# Editing a minibinder against Thermotoga Mini-ribonuclease 3

The site on Thermotoga Mini-ribonuclease 3 posed a problem of mixed chemistry: on its largely helical surface, leucine and valine lay among acidic, basic and amide side chains. An 82-residue minibinder had to cover the nonpolar groups without leaving their polar neighbors short of partners. All structures were predicted, and every binding outcome was inferred from them rather than measured.

Target sequence: MEKLFRFEAEPEKLPPAVLAYLGDAVLELIFRSRFTGDYRMSVIHERVKEHTSKHGQAWMLENIWNLLDEREQEIVKRAMNSKAAKRHGNDPTYRKSTGFEALIGYLFLKREFDRIEELLRVVMDLESLRKKNPGGSAQE

Starting binder: MLKIGEEKKITFTYEGKKIKVKVKRLSKRIFRAEVDNDKDVDAVAAAFGKDVIVLNKKNSGKPVLYIKVNKEDGKTKIVSLQ

Predicted complex (target, then binder):
Amino acid sequence: MEKLFRFEAEPEKLPPAVLAYLGDAVLELIFRSRFTGDYRMSVIHERVKEHTSKHGQAWMLENIWNLLDEREQEIVKRAMNSKAAKRHGNDPTYRKSTGFEALIGYLFLKREFDRIEELLRVVMDLESLRKKNPGGSAQE
Amino acid sequence: MLKIGEEKKITFTYEGKKIKVKVKRLSKRIFRAEVDNDKDVDAVAAAFGKDVIVLNKKNSGKPVLYIKVNKEDGKTKIVSLQ
Repeated sequence: MEKLFRFEAEPEKLPPAVLAYLGDAVLELIFRSRFTGDYRMSVIHERVKEHTSKHGQAWMLENIWNLLDEREQEIVKRAMNSKAAKRHGNDPTYRKSTGFEALIGYLFLKREFDRIEELLRVVMDLESLRKKNPGGSAQE
Repeated sequence: MLKIGEEKKITFTYEGKKIKVKVKRLSKRIFRAEVDNDKDVDAVAAAFGKDVIVLNKKNSGKPVLYIKVNKEDGKTKIVSLQ
């Protein structure tokens, strides 16, 4: 499978829009694969949308920000400040979702698959805690 | 060793004080620590040292910390979990 992909030694030199474009596809694949066990397309679609929507991705970024290293934070910041991220009326939620996607695209091109897994496992655990404690939030 | 997905309650001593945490292993290098008392959050974070990246509590429940171990199979202050 890996021979079907092109990787990049210095993905930080690519435009943020390219990183986000790739990251969008990576996240979609991951979440679609994760929820196939629900069998019903309407349930699968809803669960995937919860994680791939701009609100879902903005929430994920906000909750893992302090887990990101300096380089990862810089990739996110560049993407959030890009022309492409600002095209939608400078919507902060859209900018954050673009930042999260760019981070994932960056990590994918560097072959940091274990890092993507680490970050997404934290997100899923935080999501499960929020559902058990509906008055709470992992953000402050 | 704590397997991915497993939880274990531990008690350790920090600066002469017994601190209780419930630790879940989320990945090879990421753990969740649920701390019994708000006042122990800083002590738990300090016990893991500079290898810790934490999320502060935000609800009426117990404080929750996320801990990244930056060294492969390196010891944490909570060694029995590896």

The binder began with L26, I30 and Y66 against target V122, and with K24 and R32 forming salt bridges to target D125. Its fourth strand lay along target N63, N66 and L67. Each round edited the best design so far, called the parent sequence. All edits were to the binder.

## Round 1: K68Q

K68Q raised computed binding. On the fifth strand, the lysine had held its positive charge close to target R115. Glutamine instead hydrogen-bonded to R115 and to the backbone of target L67, while also resting against that leucine. The gain probably came from exchanging repulsion for a neutral amide, which can both donate and accept hydrogen bonds. The edit entered the parent sequence.

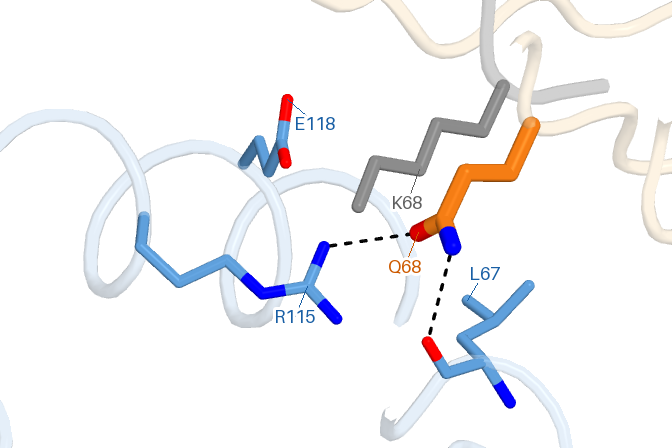
K68Q beside target L67, R115 and E118, with the old side chain gray, the new one orange and target residues blue. In every panel, a dashed line is a polar contact in that particular model; only those that persist from model to model count as bonds in the text.

## Round 2: R29D

R29D was strongly disfavored by the calculation and was discarded. The loop arginine had formed a salt bridge with target E118, despite lying near target R115. With aspartate, the binder could not be placed reliably. Reversing the charge presumably turned attraction to E118 into repulsion, though no dependable structure confirmed this.

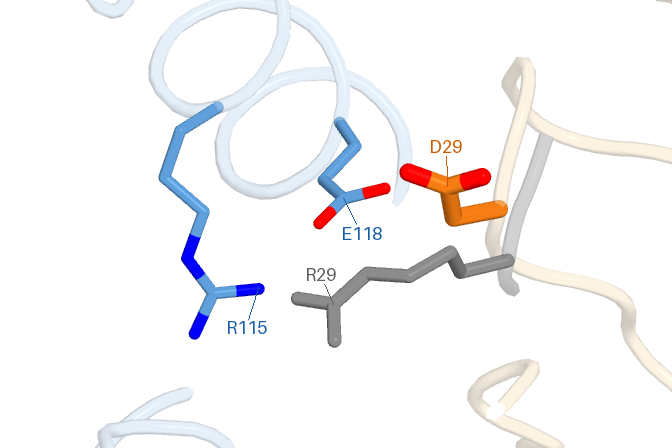
R29D laid onto the earlier design's pose, with target R115 and E118.

## Round 3: L26V/K57N/S60G

Computed binding went down with L26V/K57N/S60G, and the parent sequence stayed. Valine kept the loop's contacts with target V122 and D125 and added R121. On the fourth strand, N57 still touched target L126 but lacked the lysine's hydrogen bond to target N63, while G60 gave up the serine's bond to target N133. These polar losses were plausible causes, but the edits could not be separated.

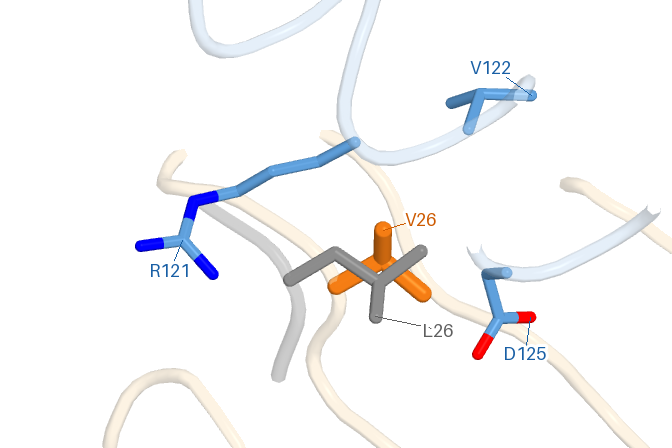
L26V with target R121, V122 and D125.

## Round 4: K28G/R32K/L55Q

The calculation disfavored K28G/R32K/L55Q, so none was kept. Loop position 28 only grazed the target with either residue, and K32 preserved the third strand's salt bridge to target D125. On the fourth strand, Q55 traded leucine's contact with target L67 for a hydrogen bond to the target's backbone at N63. Binder L26 also lost touch with D125. Reduced packing may have contributed, with no single edit identifiable as the cause.

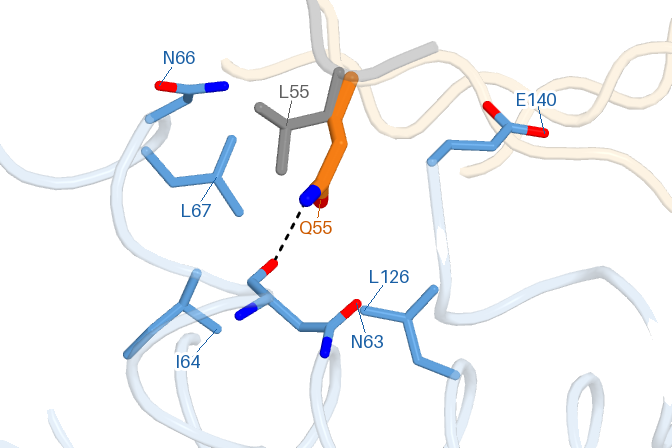
L55Q with target N63, I64, N66, L67, L126 and E140.

## Round 5: L26Y/I30L/L55F

With L26Y/I30L/L55F, computed binding fell sharply, and the set was dropped. Binder L26 and I30 had shared target V122, and L55 had covered target L67. The variant yielded no trustworthy arrangement of the complex. The aromatic rings may have been too bulky, or leucine's different branching may have fitted poorly at position 30, but there were no reliable contacts to check.

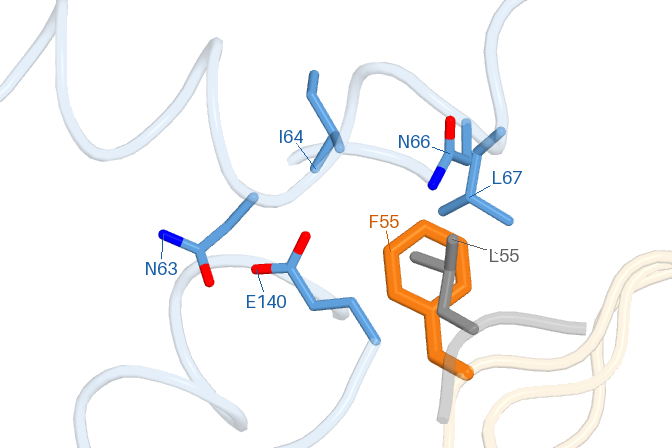
L55F with target N63, I64, N66, L67 and E140.

## Round 6: L55Q/K57N

L55Q/K57N was favored by the calculation and joined the parent sequence. The pose shifted. Where leucine had touched target L67, Q55 lay against N63, I64, N66 and L67 and hydrogen-bonded to the backbone of W65 and N66. N57 bonded to the target's backbone at N63 and stayed against L126. Binder E34 reached target L129, and K58 and N59 reached target R130, although Q68 lost its packing with L67.

The amides appeared to suit the exposed backbone near the end of this target helix. Each had already occurred in a disfavored set, so their value probably depended on each other or on the accompanying edits.

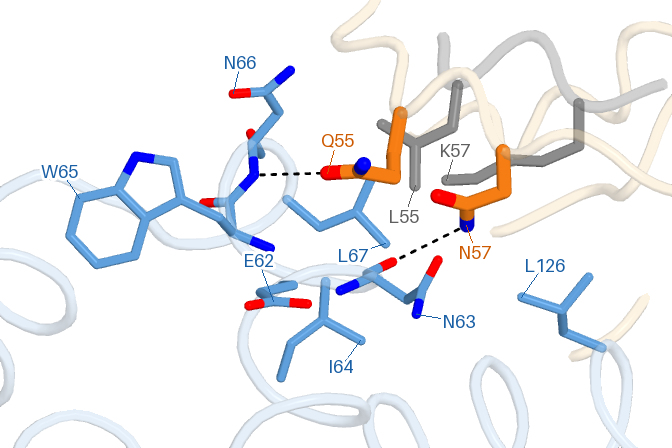
L55Q/K57N with target E62, N63, I64, W65, N66, L67 and L126.

## Round 7: R29Q/S60K/Y66I

R29Q/S60K/Y66I lowered computed binding and was not retained. Q29 only brushed target E118, the arginine's former salt-bridge partner. On the fifth strand, I66 made nonpolar contacts with target L67, V122 and L126 but, lacking tyrosine's hydroxyl, lost the hydrogen bonds to D125 and the L126 backbone. K60 newly touched target N133, while binder K58 lost its backbone bond to target R130. The missing polar interactions likely outweighed the added contacts.

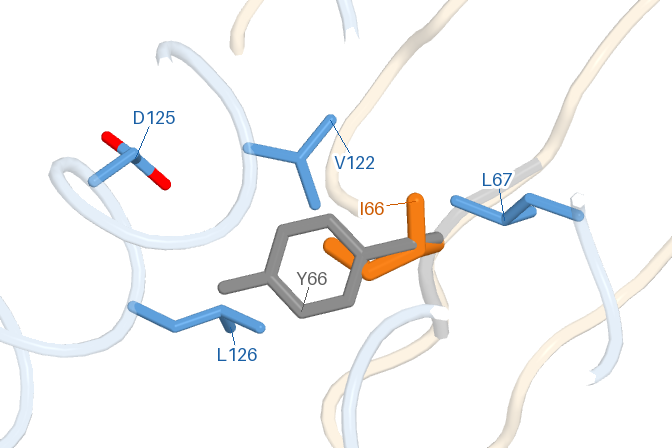
Y66I with target L67, V122, D125 and L126.

## Round 8: R29F/E34K

A large drop in computed binding followed R29F/E34K, leaving the parent sequence unchanged. Before the edits, R29 had paired with target E118 and the third strand's E34 had rested on target L129. Afterward, the binder's placement was uncertain. Phenylalanine could not form the salt bridge, making position 29 a suspect in light of round 2, although the charge reversal at 34 was not tested separately.

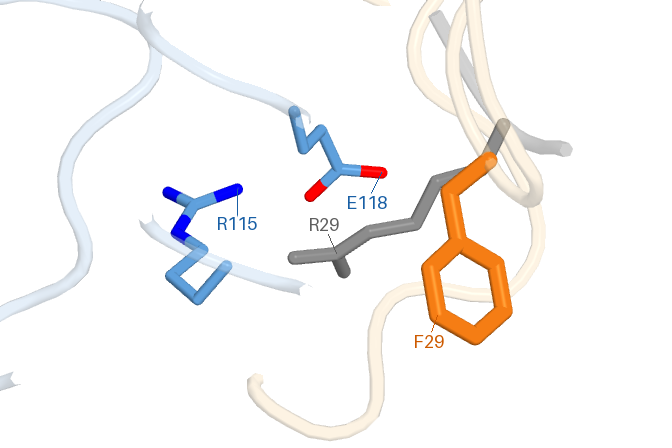
R29F with target R115 and E118.

## Round 9: I53K/N59V/S80K

Computed binding went up with I53K/N59V/S80K, and all were carried forward. On the fourth strand, K53 kept isoleucine's contact with target L67 and extended to L68, while V59 added target N133 to the asparagine's contacts with L129 and R130. Position 80, in the second helix, stayed clear of the target. Binder Q68 regained its packing with L67, though N57 lost its backbone bond and packing with target N63. Broader coverage by lysine's hydrocarbon stem and valine offered a possible explanation, without crediting either alone.

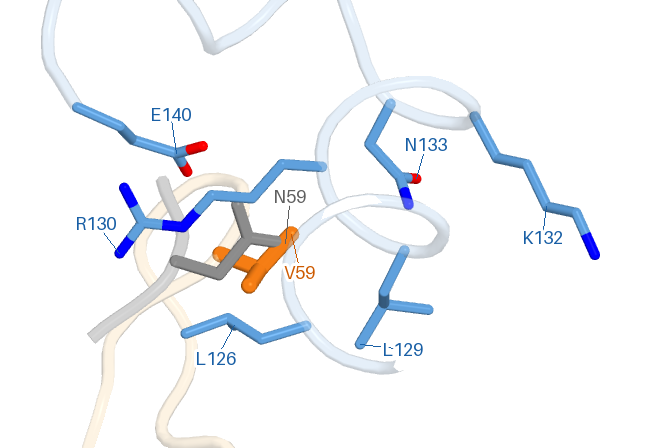
N59V with target L126, L129, R130, K132, N133 and E140.

## Round 10: I10V/L26V

I10V/L26V left computed binding about level and was not adopted. Position 10, on the first strand, had no lasting contact as either residue. V26 added target R121 to leucine's contacts with V122 and D125, while binder R29 gained packing with target E118 and K53 with target D69. The additions brought no evident benefit.

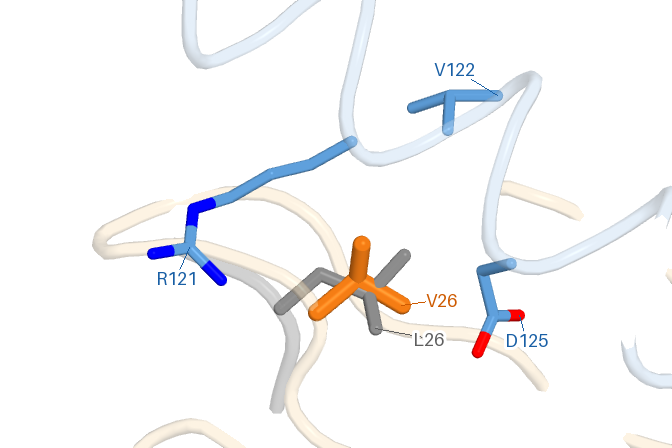
L26V shown against target R121, V122 and D125.

## Round 11: L26V

On its own, L26V was neither favored nor disfavored by the calculation, and leucine stayed. Valine touched target R121 and D125 but this time missed V122. Binder R29 and K53 made the same gains as in round 10, while S27 lost packing with target E118 and Q55 with target N66. This tolerance suggested that the other edits caused the decline in round 3, although the parent sequence had since changed.

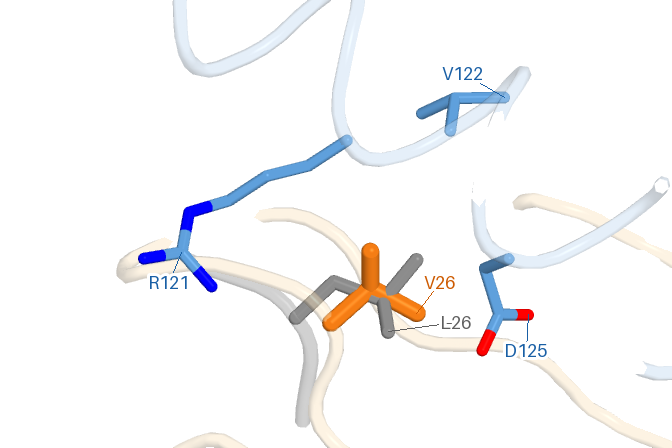
The single edit L26V with target R121, V122 and D125.

## Round 12: Q55L/Q68K

Q55L/Q68K sent computed binding steeply down and was rejected. Restored L55 still touched target N63 and L67, but its side chain could not replace glutamine's hydrogen bonds to the backbone of E62, W65 and N66. K68 lost the bonds to target L67 and R115 and again faced R115 with a like charge. A new backbone bond from binder V54 to target N66 apparently could not compensate. The result agreed with round 1, but did not isolate the share of Q55.

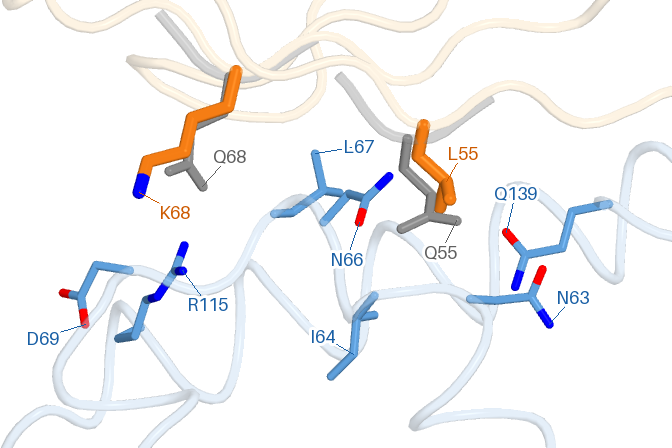
Q55L/Q68K with target N63, I64, N66, L67, D69, R115 and Q139.

## Round 13: V59H/S60H/Q68W

The calculation disfavored V59H/S60H/Q68W, and the parent sequence stood. Both histidines gained hydrogen bonds to the target's backbone at N133, and H60 settled against G135 and G136. However, W68 only skimmed target L67, R115 and E118, without glutamine's hydrogen bonds, and binder R29 lost its salt bridge to E118. The polar losses around R115 and E118 seemed to matter more than the gains near N133.

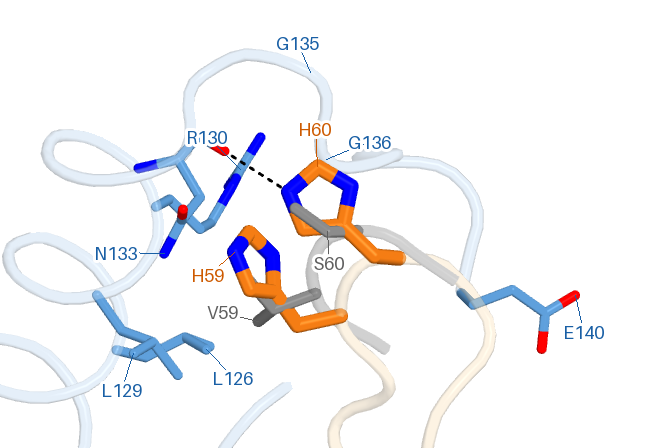
V59H/S60H with target L126, L129, R130, N133, G135, G136 and E140.

## Round 14: L26I/E34K

Computed binding held roughly steady with L26I/E34K, which was not carried forward. I26 kept target V122 and D125 and added R121, while K34 lay against target L129 as glutamate had. That contact probably relied on the hydrocarbon portion common to both side chains. Tolerance of E34K here pointed toward R29F as the main liability in round 8, albeit on a different parent sequence.

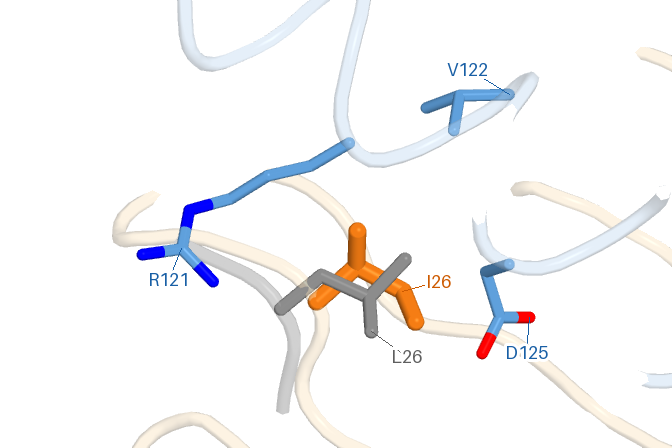
L26I with target R121, V122 and D125.

## Round 15: K53P/T76I/K77F

K53P/T76I/K77F made little difference to computed binding, and the parent sequence was kept. Proline retained the contact with target L67 but lost L68. Positions 76 and 77, in a loop and the second helix, had no persistent target contacts before or after. Neither lysine's charge nor its reach at position 53 therefore appeared essential.

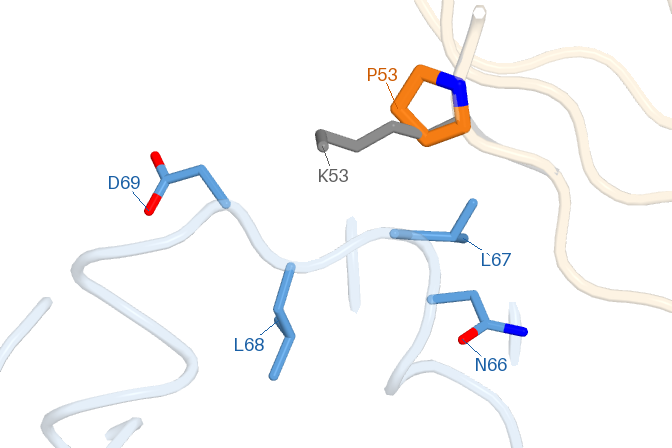
K53P with target N66, L67, L68 and D69.

## Round 16: D42E

After D42E, computed binding was essentially unchanged, and the edit was set aside. It lengthened an acidic side chain in the first helix, where neither version engaged the target.

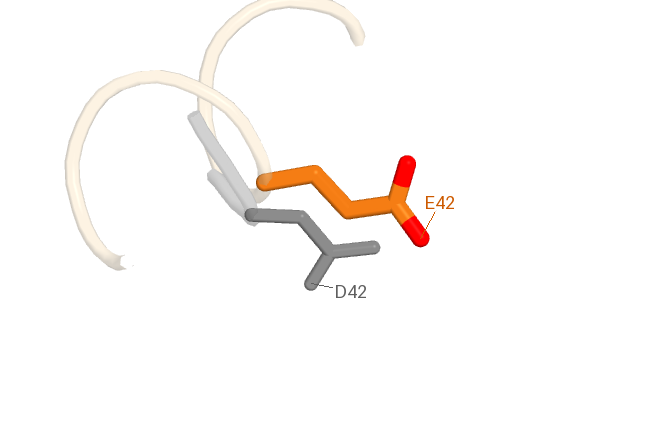
D42E, with no target residue close enough to be drawn.

## The resulting design

The best design came from round 9 and carried I53K/L55Q/K57N/N59V/Q68K's reverse, K68Q, together with S80K. Its computed binding was far above that of the starting binder, and its interface was predicted with confidence.

Best sequence: MLKIGEEKKITFTYEGKKIKVKVKRLSKRIFRAEVDNDKDVDAVAAAFGKDVKVQNNKVSGKPVLYIQVNKEDGKTKIVKLQ

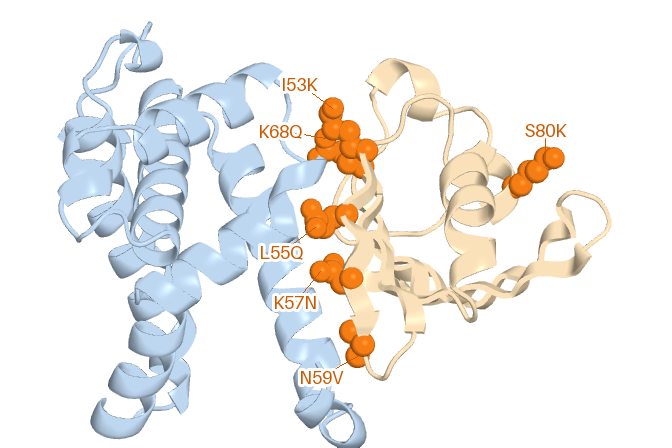
The whole final complex, with the target pale blue, the binder pale orange and side chains that differ from the start as orange spheres.

## What the predictions favored at this site

The predictions favored nonpolar coverage bordered by matched polar groups. Binder L26, I30 and Y66 covered target V122, with the tyrosine also hydrogen-bonding to target D125 and the L126 backbone. Binder V59 and V64 covered target L129. Positive side chains met the target's acids: K24 and R32 at D125, and R29 at E118. Every set that replaced R29 was disfavored.

Neutral amides suited the target's E62 to L67 stretch and nearby R115. Q68 had direct support from a single edit, whereas Q55 and N57 were favored as a pair. Position 26 accepted leucine, valine or isoleucine, and positions 34 and 53 appeared tolerant. Edits away from the interface showed no benefit of their own.

The calculations argued against lysine at 68 and aspartate at 29. Less directly, they discouraged removing the tyrosine at 66 or introducing aromatic bulk at 26, 29, 55 or 68. Extra contacts alone did not reliably raise computed binding, particularly when they came at the cost of an existing salt bridge or hydrogen bond.